# Side-chain requirements of a minibinder against an IS200-like transposase domain protein

A tyrosine in one of the target's helices marks this site, with side chains from the binder's first helix and the following loop gathered around it. The target is a transposase IS200-like domain-containing protein from a Cytophagales bacterium, and the binder is a 63-residue miniprotein. All structures are computed, and every statement about binding rests on a prediction rather than a measurement.

Target sequence: MKEKFRIGPVEAIISDDKIEHDRDRAVIHRVLDDEEYTFDAITCLARPVEFSVLNRLYTLDKQRVIKECERCNKTKEIAVLSTDNYHLILNPLIERHTFFGKKEANRLTNDVIDLCIRLEVRRLRITQFCLMQSELPFYDQFKGILDAFSSRHDSPIQVVYFDVPDKNFYQLTILFRTYENMTAAGKTSDR

Starting binder: EFFNLSKPEKRDLKKALKSAAEILKKYGITDPEEIKKILKSYKKVIIYFIYLWYNDNDDDDDN

Backbone model:
């Protein structure tokens, strides 16, 4: 299932197609097996994954990936691993007991966009909503993410792919549509 | 517990619920009772999302 929305200067494409649960934390493996190798950057959580799979999928040294994940999580700042074909943007893991809401999601998304400007990224893929690490408040984080993409007209990003679990597809599609409608209503506001 | 929605907020909620029903029908959920049940579960989230829009002019949502 795929839906497309206009989010300010970007086209957002939400999909649950080809999103399969494999061994727990192997979401990145599915991204590389997709025919959509036309993206310039992928954002994901800085989680250790099975190293043999990483080496085959990303053509990256697995020790480099482990080191960068550890550094990203220690510093709480985003990191990037670049290949010949794309940039892998790592997001720090948020501790389970830390409140993570709209403001924090917006700030991290703006950090990703700032990096995308420097790297001249036009097509960005977000795996499993890797900027969303807590169920609560999920919709606050979602709005924070969309506000960042909607407001950044200085960004070269044209398309953002959102890989979502099938269980979340309808709710996220409805929220994307609501956000898009609110943007149009703001231009024709009737107070 | 209840939000007293302004006239613009009520209009936007009505639009969002109509759009949500159309999305559900597109994906094969056509039973009116099933649609009504699903929309009831999403209504609170949609109301809160609209509230965030009208009350977030300078990022005053930290609590």
């Amino acid at each position: 299932m795929k839906e497309k929305f206009r989010i300010g200067p970007v086209e957002a494409i939400i999909s649950d197609d080809k999103i399969e649960h494999d061994r727990d934390r192997a979401v990145i493996h599915r991204v590389l097996d997709d025919e959509e190798y036309t993206f310039d950057a992928i954002t994901c959580l800085a989680r250790p994954v099975e190293f043999s799979v990483l080496n085959r999928l990303y053509t990256l040294d697995k020790q480099r990936v482990i080191k960068e994940c550890e550094r990203c999580n220690k510093t709480k700042e985003i990191a990037v691993l670049s290949t010949d074909n794309y940039h892998l943007i790592l997001n720090p893991l948020i501790e389970r007991h830390t409140f993570f809401g709209k403001k924090e999601a917006n700030r991290l998304t703006n950090d990703v966009i700032d990096l995308c400007i420097r790297l001249e990224v036009r097509r960005l893929r977000i795996t499993q909503f890797c900027l969303m690490q807590s169920e609560l408040p999920f919709y606050d984080q979602f709005k924070g993410i969309l506000d960042a993409f909607s407001s950044r007209h200085d960004s070269p990003i044209q398309v953002v792919y959102f890989d979502v679990p099938d269980k979340n597809f309808y709710q996220l599609t409805i929220l994307f549509r609501t956000y898009e409608n609110m943007t149009a209503a703001g231009k024709t506001s009737d107070r | 517990e209840f939000f007293n929605l302004s006239k613009p907020e009520k209009r936007d909620l009505k639009k969002a619920l109509k759009s949500a029903a159309e999305i559900l029908k597109k994906y094969g959920i056509t039973d009116p009772e099933e649609i009504k049940k699903i929309l009831k579960s999403y209504k609170k989230v949609i109301i809160y999302f609209i509230y965030l829009w009208y009350n977030d002019n300078d990022d005053d949502d930290d609590n």

That tyrosine is target Tyr170, contacted by binder Leu24, Tyr27 and Ile29. The binder's second helix lays Phe49 and Trp53 against a largely hydrophobic surface including target Leu175, Tyr179 and Met182. Substitutions always refer to the binder; Met1, Lys2, Glu3 and residues numbered above 100 belong to the target. Each variant is built on and compared with the incumbent, the best design so far.

## 1. S19L/D56Y

With S19L/D56Y, predicted binding is unchanged. In the first helix, Leu19 trades serine's hydrogen bond to target Asn181 for packing against Arg177. In the tail, Tyr56 only grazes Lys102, giving up aspartate's salt bridges to Lys102 and Lys143 but also its like-charge approach to Asp147. Gains and losses may cancel, and the starting design remains the incumbent.

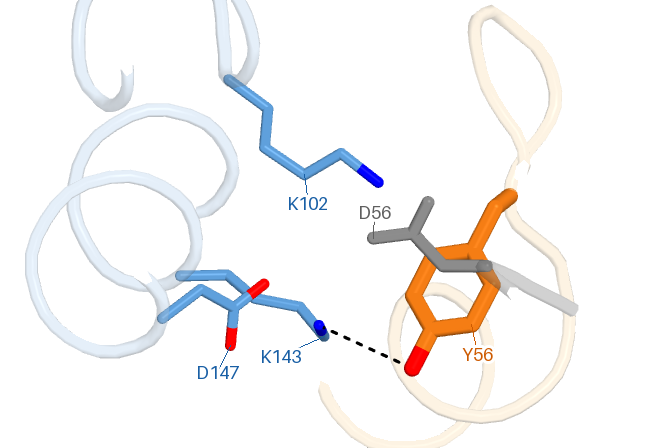
D56Y with target Lys102, Lys143 and Asp147; old side chains are gray, new ones orange and target residues blue. Here and below, any dashes link polar atoms that lie close in one sampled model; the text follows the consensus of the predictions, so the two can differ.

## 2. D12W/A16N

The first-helix pair D12W/A16N is predicted to be tolerated, without benefit. Asp12 and Ala16 scarcely reach the target, whereas Trp12 lies against Asn181, Met182 and Ala185, and Asn16 meets Thr178 and hydrogen-bonds to Asn181. Extra contact here brings no evident return, and neither substitution is kept.

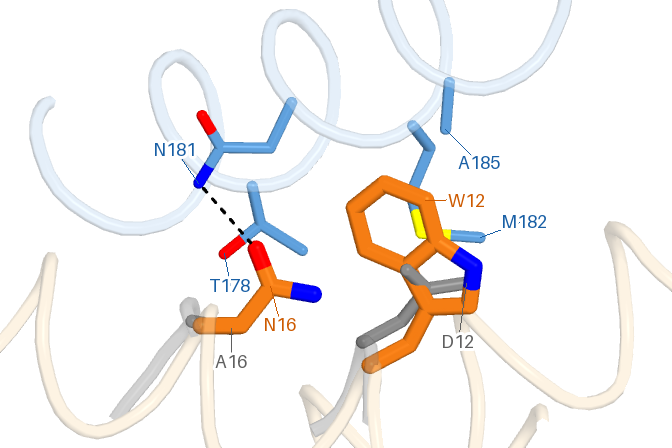
D12W/A16N with target Thr178, Asn181, Met182 and Ala185.

## 3. D12Q/Y27K

D12Q/Y27K is predicted to weaken binding, and the complex cannot be modelled reliably. Asp12 is peripheral, but Tyr27 packs against target Met1, Glu3, Phe169 and Tyr170 and hydrogen-bonds to Glu3 and the Lys2 backbone. Replacing this ring with a flexible, charged chain is the likelier cause, although the substitutions are not separated.

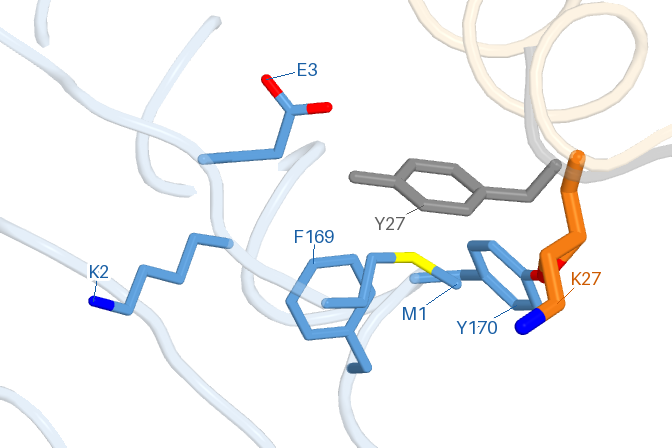
Y27K with target Met1, Lys2, Glu3, Phe169 and Tyr170.

## 4. A20P/I23P

The variant A20P/I23P is predicted to bind far worse, and no dependable binding arrangement emerges. In the incumbent, both positions touch target Ile174, and Ile23 also reaches Thr173 and Arg177. Proline cannot donate a backbone hydrogen bond, so two prolines a turn apart probably distort the first helix.

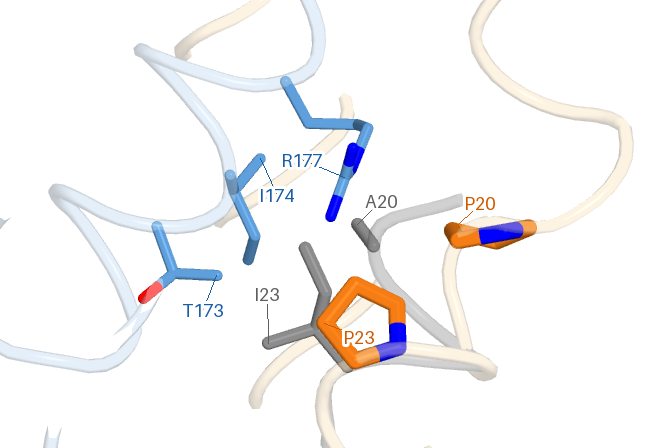
A20P/I23P with target Thr173, Ile174 and Arg177.

## 5. I29T

On its own, I29T is predicted to be damaging. Ile29, in the connecting loop, rests on target Tyr170; the smaller, polar threonine makes no lasting contact. A new hydrogen bond from the Tyr27 backbone to Tyr170 does not compensate, and binder Val45 loses Leu175. The tyrosine ring apparently needs hydrophobic cover from this loop.

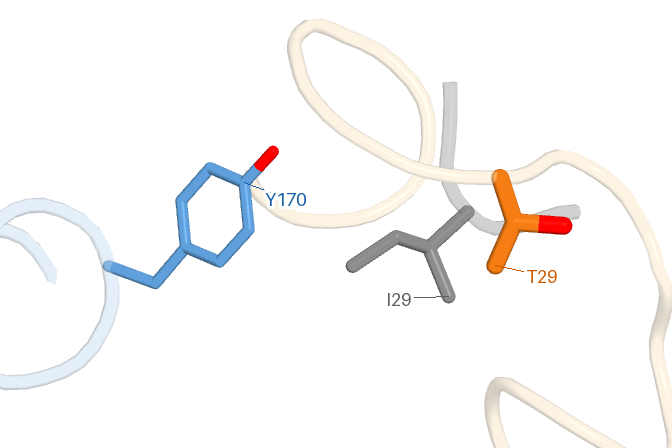
I29T with target Tyr170.

## 6. A20V/I50V

Predicted binding is reduced by A20V/I50V. Val20 touches target Ile174 as alanine does, but Val50, in the second helix, nearly loses Met182, and Val45 disengages from Leu175. Either the shorter reach at position 50 or valine's poor helix propensity could be responsible.

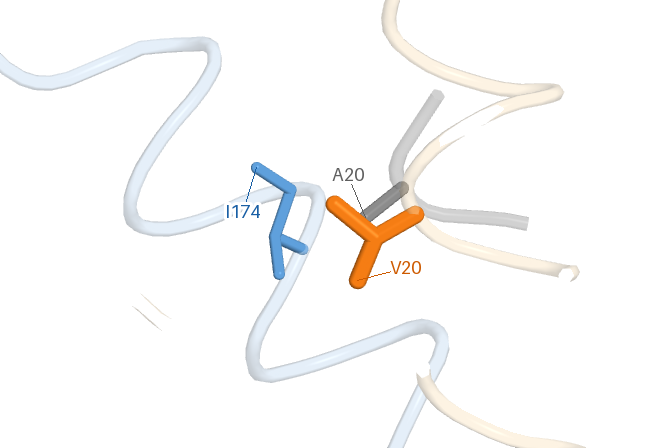
A20V with target Ile174.

## 7. A20M/Y27L

A20M/Y27L is predicted to bind more weakly. Met20 stays on target Ile174, and Leu27 retains Met1, Phe169 and Tyr170 but cannot hydrogen-bond to Lys2 or Glu3. Binder Ile23 shifts from Ile174 toward Glu3, while Leu52 gains Tyr139. Position 27 may need a polar group, though Met20 could share the blame.

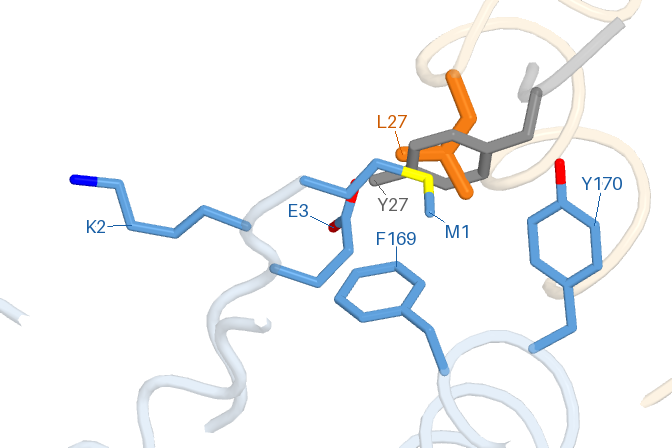
Y27L with target Met1, Lys2, Glu3, Phe169 and Tyr170.

## 8. S19D

The single substitution S19D is predicted to strengthen binding. Aspartate preserves serine's hydrogen bond to target Asn181 and adds packing against Arg177. A negative charge beside that arginine is plausibly favorable, although this model shows no salt bridge. The variant becomes the incumbent.

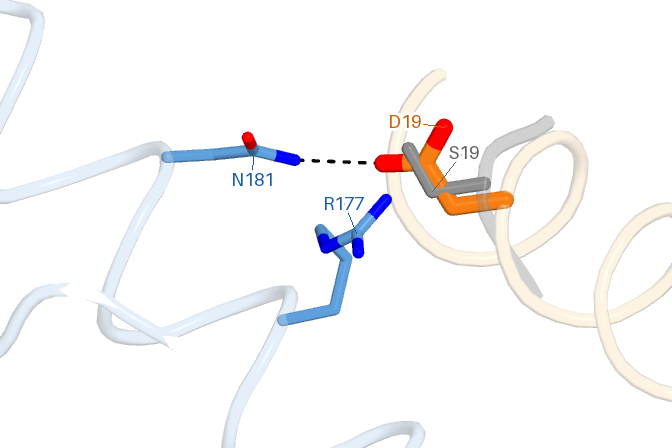
S19D with target Arg177 and Asn181.

## 9. Y27W/N57M

For Y27W/N57M, predicted binding is sharply reduced. Trp27 keeps tyrosine's packing partners and its hydrogen bond to target Glu3, and additionally touches Lys2. Met57, in the tail, loses only a glancing contact with Lys102. These contacts do not explain so large a decline, and the incumbent stands.

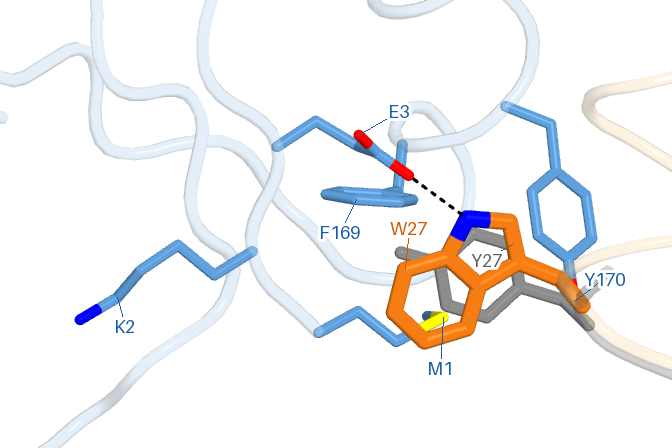
Y27W with target Met1, Lys2, Glu3, Phe169 and Tyr170.

## 10. D12E/N57Q

D12E/N57Q, which lengthens each side chain by a methylene group, is predicted to bind worse. Glu12 makes fuller contact with target Met182, while Gln57 loses asparagine's marginal contact with Lys102. Neither change clearly accounts for the result.

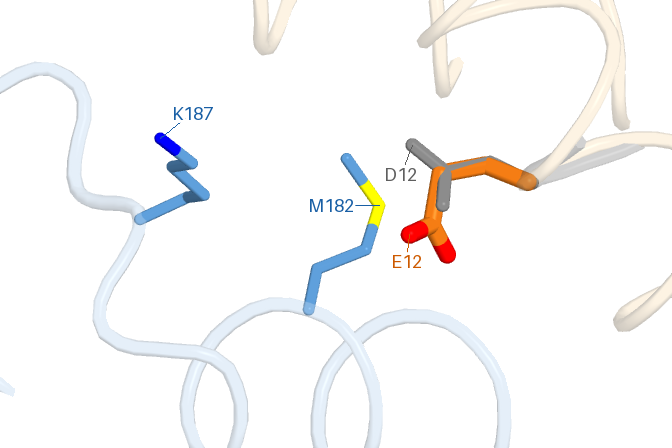
D12E with target Met182 and Lys187.

## 11. A20L/Y27H

Predicted binding is improved by A20L/Y27H. Leu20 presents a larger hydrophobic surface to target Ile174, from which binder Ile23 and Tyr42 withdraw. His27 retains Met1, Phe169, Tyr170 and the hydrogen bond to Glu3, which suggests that a compact polar ring suffices.

The interface also resettles: Asp19 forms a salt bridge with Arg177 and Ile23 reaches Tyr170, although binder Lys15 approaches the like-charged Arg177 and Tyr48 loses its hydrogen bond to Asp140. Credit cannot be divided between the substitutions, and both join Asp19 in the incumbent.

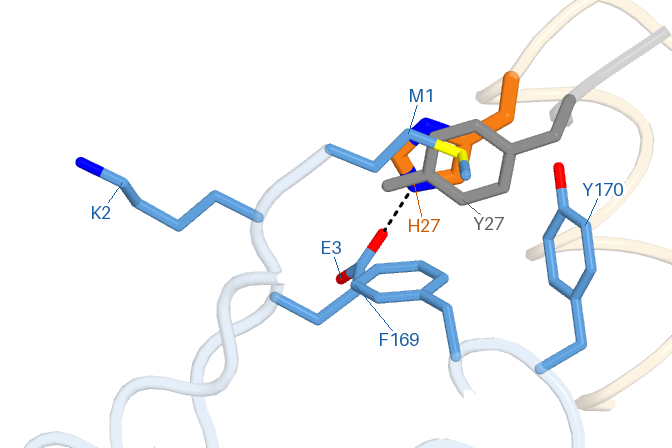
Y27H with target Met1, Lys2, Glu3, Phe169 and Tyr170.

## 12. D19V/Y54D

D19V/Y54D is predicted to be severely damaging, leaving the binder's placement uncertain. Valine can reproduce neither the salt bridge to target Arg177 nor the hydrogen bond to Asn181, and Asp54 puts a charge where tyrosine covers Met182. Since Leu19 is tolerated in variant 1, the loss of polarity at position 19 may not be the whole explanation.

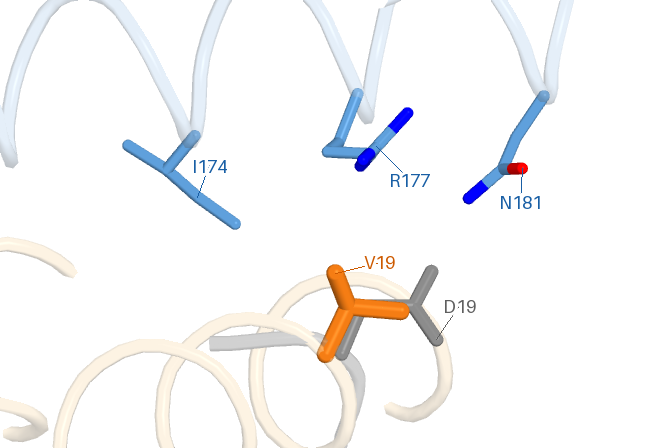
D19V with target Ile174, Arg177 and Asn181.

## 13. Y48E/W53Y

In the second helix, Y48E/W53Y leaves predicted binding unchanged. Glu48 keeps target Tyr139 but loses Leu136; Tyr53 keeps Lys143, Met182 and Thr183 but loses Tyr179. Neighbors may compensate, as Phe49 gains Met182, Ile50 gains Thr178 and Leu52 gains Lys143. The pair is not carried forward.

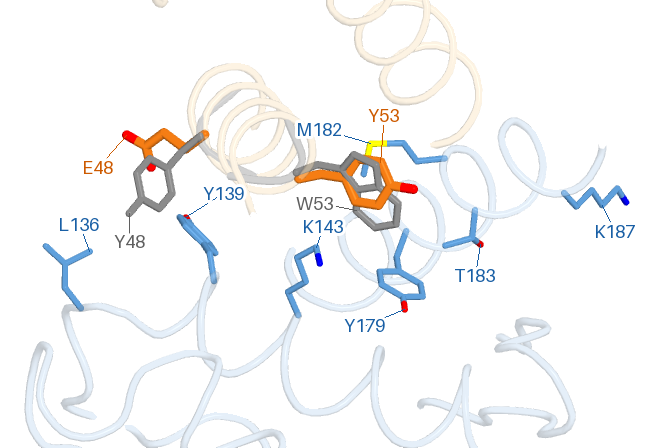
Y48E/W53Y with target Leu136, Tyr139, Lys143, Tyr179, Met182, Thr183 and Lys187.

## 14. Y42L/N57E

Y42L/N57E is predicted to bind more tightly. In the second helix, Leu42 packs against target Tyr170 and Gln171 just as tyrosine does, and neither residue at position 57 makes a persistent contact. The contacts leave the gain unexplained; a better fit of leucine or longer-range attraction to target lysines is possible. Both substitutions enter the incumbent.

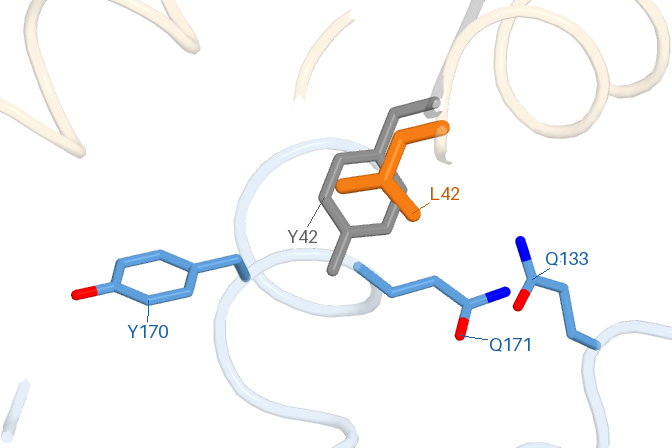
Y42L with target Gln133, Tyr170 and Gln171.

## 15. I46K/F49L

With I46K/F49L, the design is predicted to bind much more weakly, and no trustworthy model of the complex results. In the incumbent, Ile46 lies on target Ile174, and Phe49 sits among Phe142, Leu175, Thr178 and Tyr179. Lysine brings charge to a hydrophobic contact and leucine probably underfills the aromatic site; either could disrupt this core.

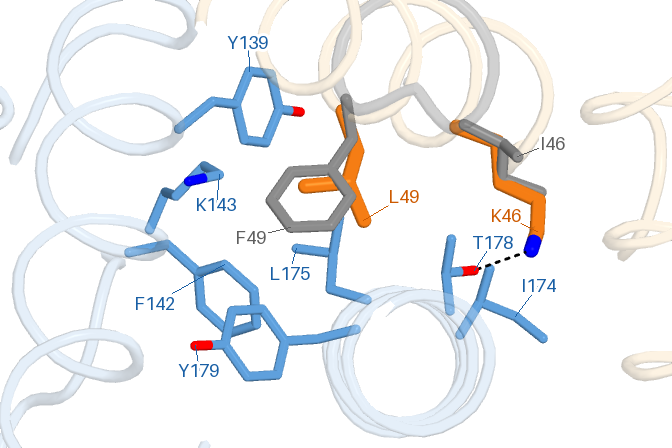
I46K/F49L with target Tyr139, Phe142, Lys143, Ile174, Leu175, Thr178 and Tyr179.

## 16. E9Q

E9Q is predicted to be tolerated, with no appreciable gain. Neither side chain at this first-helix position engages the target steadily, so removing the charge plausibly matters little. The incumbent is retained.

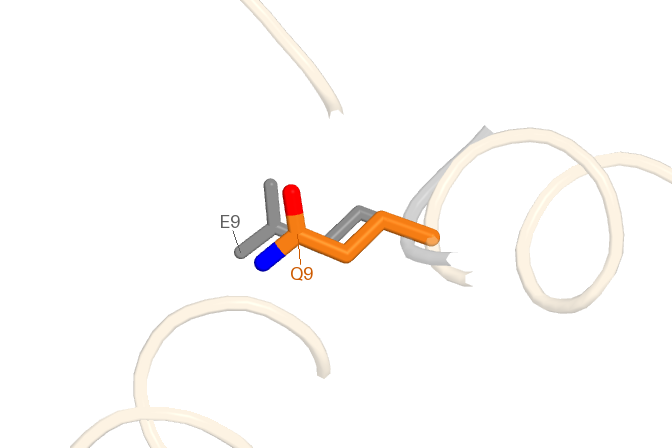
E9Q, with no target residue close enough to be drawn.

## What the predictions favor

The best design is variant 14, carrying S19D/A20L/Y27H/Y42L/N57E. Its interface is modelled with confidence, and it is predicted to bind far better than the starting design.

Final binder: EFFNLSKPEKRDLKKALKDLAEILKKHGITDPEEIKKILKSLKKVIIYFIYLWYNDEDDDDDN

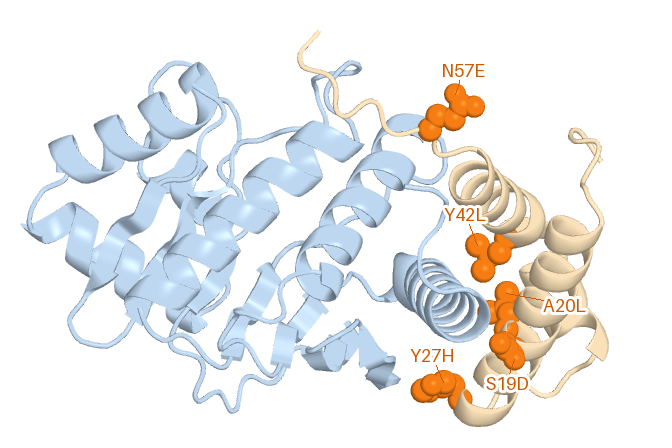
The final complex, with the target pale blue, the binder pale orange and side chains that differ from the start as orange spheres.

The predictions favor a hydrophobic center: binder Leu20 and Ile46 on target Ile174, Ile23, Leu24, Ile29 and Leu42 around Tyr170, and Phe49 beside Phe142 and Tyr179. Binder Trp53 and Tyr54 cover Met182, with tyrosine also tolerated at position 53 alongside Y48E.

At the rim, they favor aspartate at position 19, facing target Arg177 and Asn181, and a polar ring no larger than tyrosine at position 27, hydrogen-bonded to Glu3. Only Asp19 is shown to improve predicted binding in isolation. The acidic tail pairs with target Lys102, Lys143 and Arg191, although Asp56 appears replaceable, and changes at positions 9, 12 and 16 yield no gain.

The predictions argue against threonine at position 29 and, on the evidence of paired substitutions, against prolines in the first helix, charge at positions 46 or 54, smaller side chains at 49 or 50, and lysine, leucine or tryptophan at 27.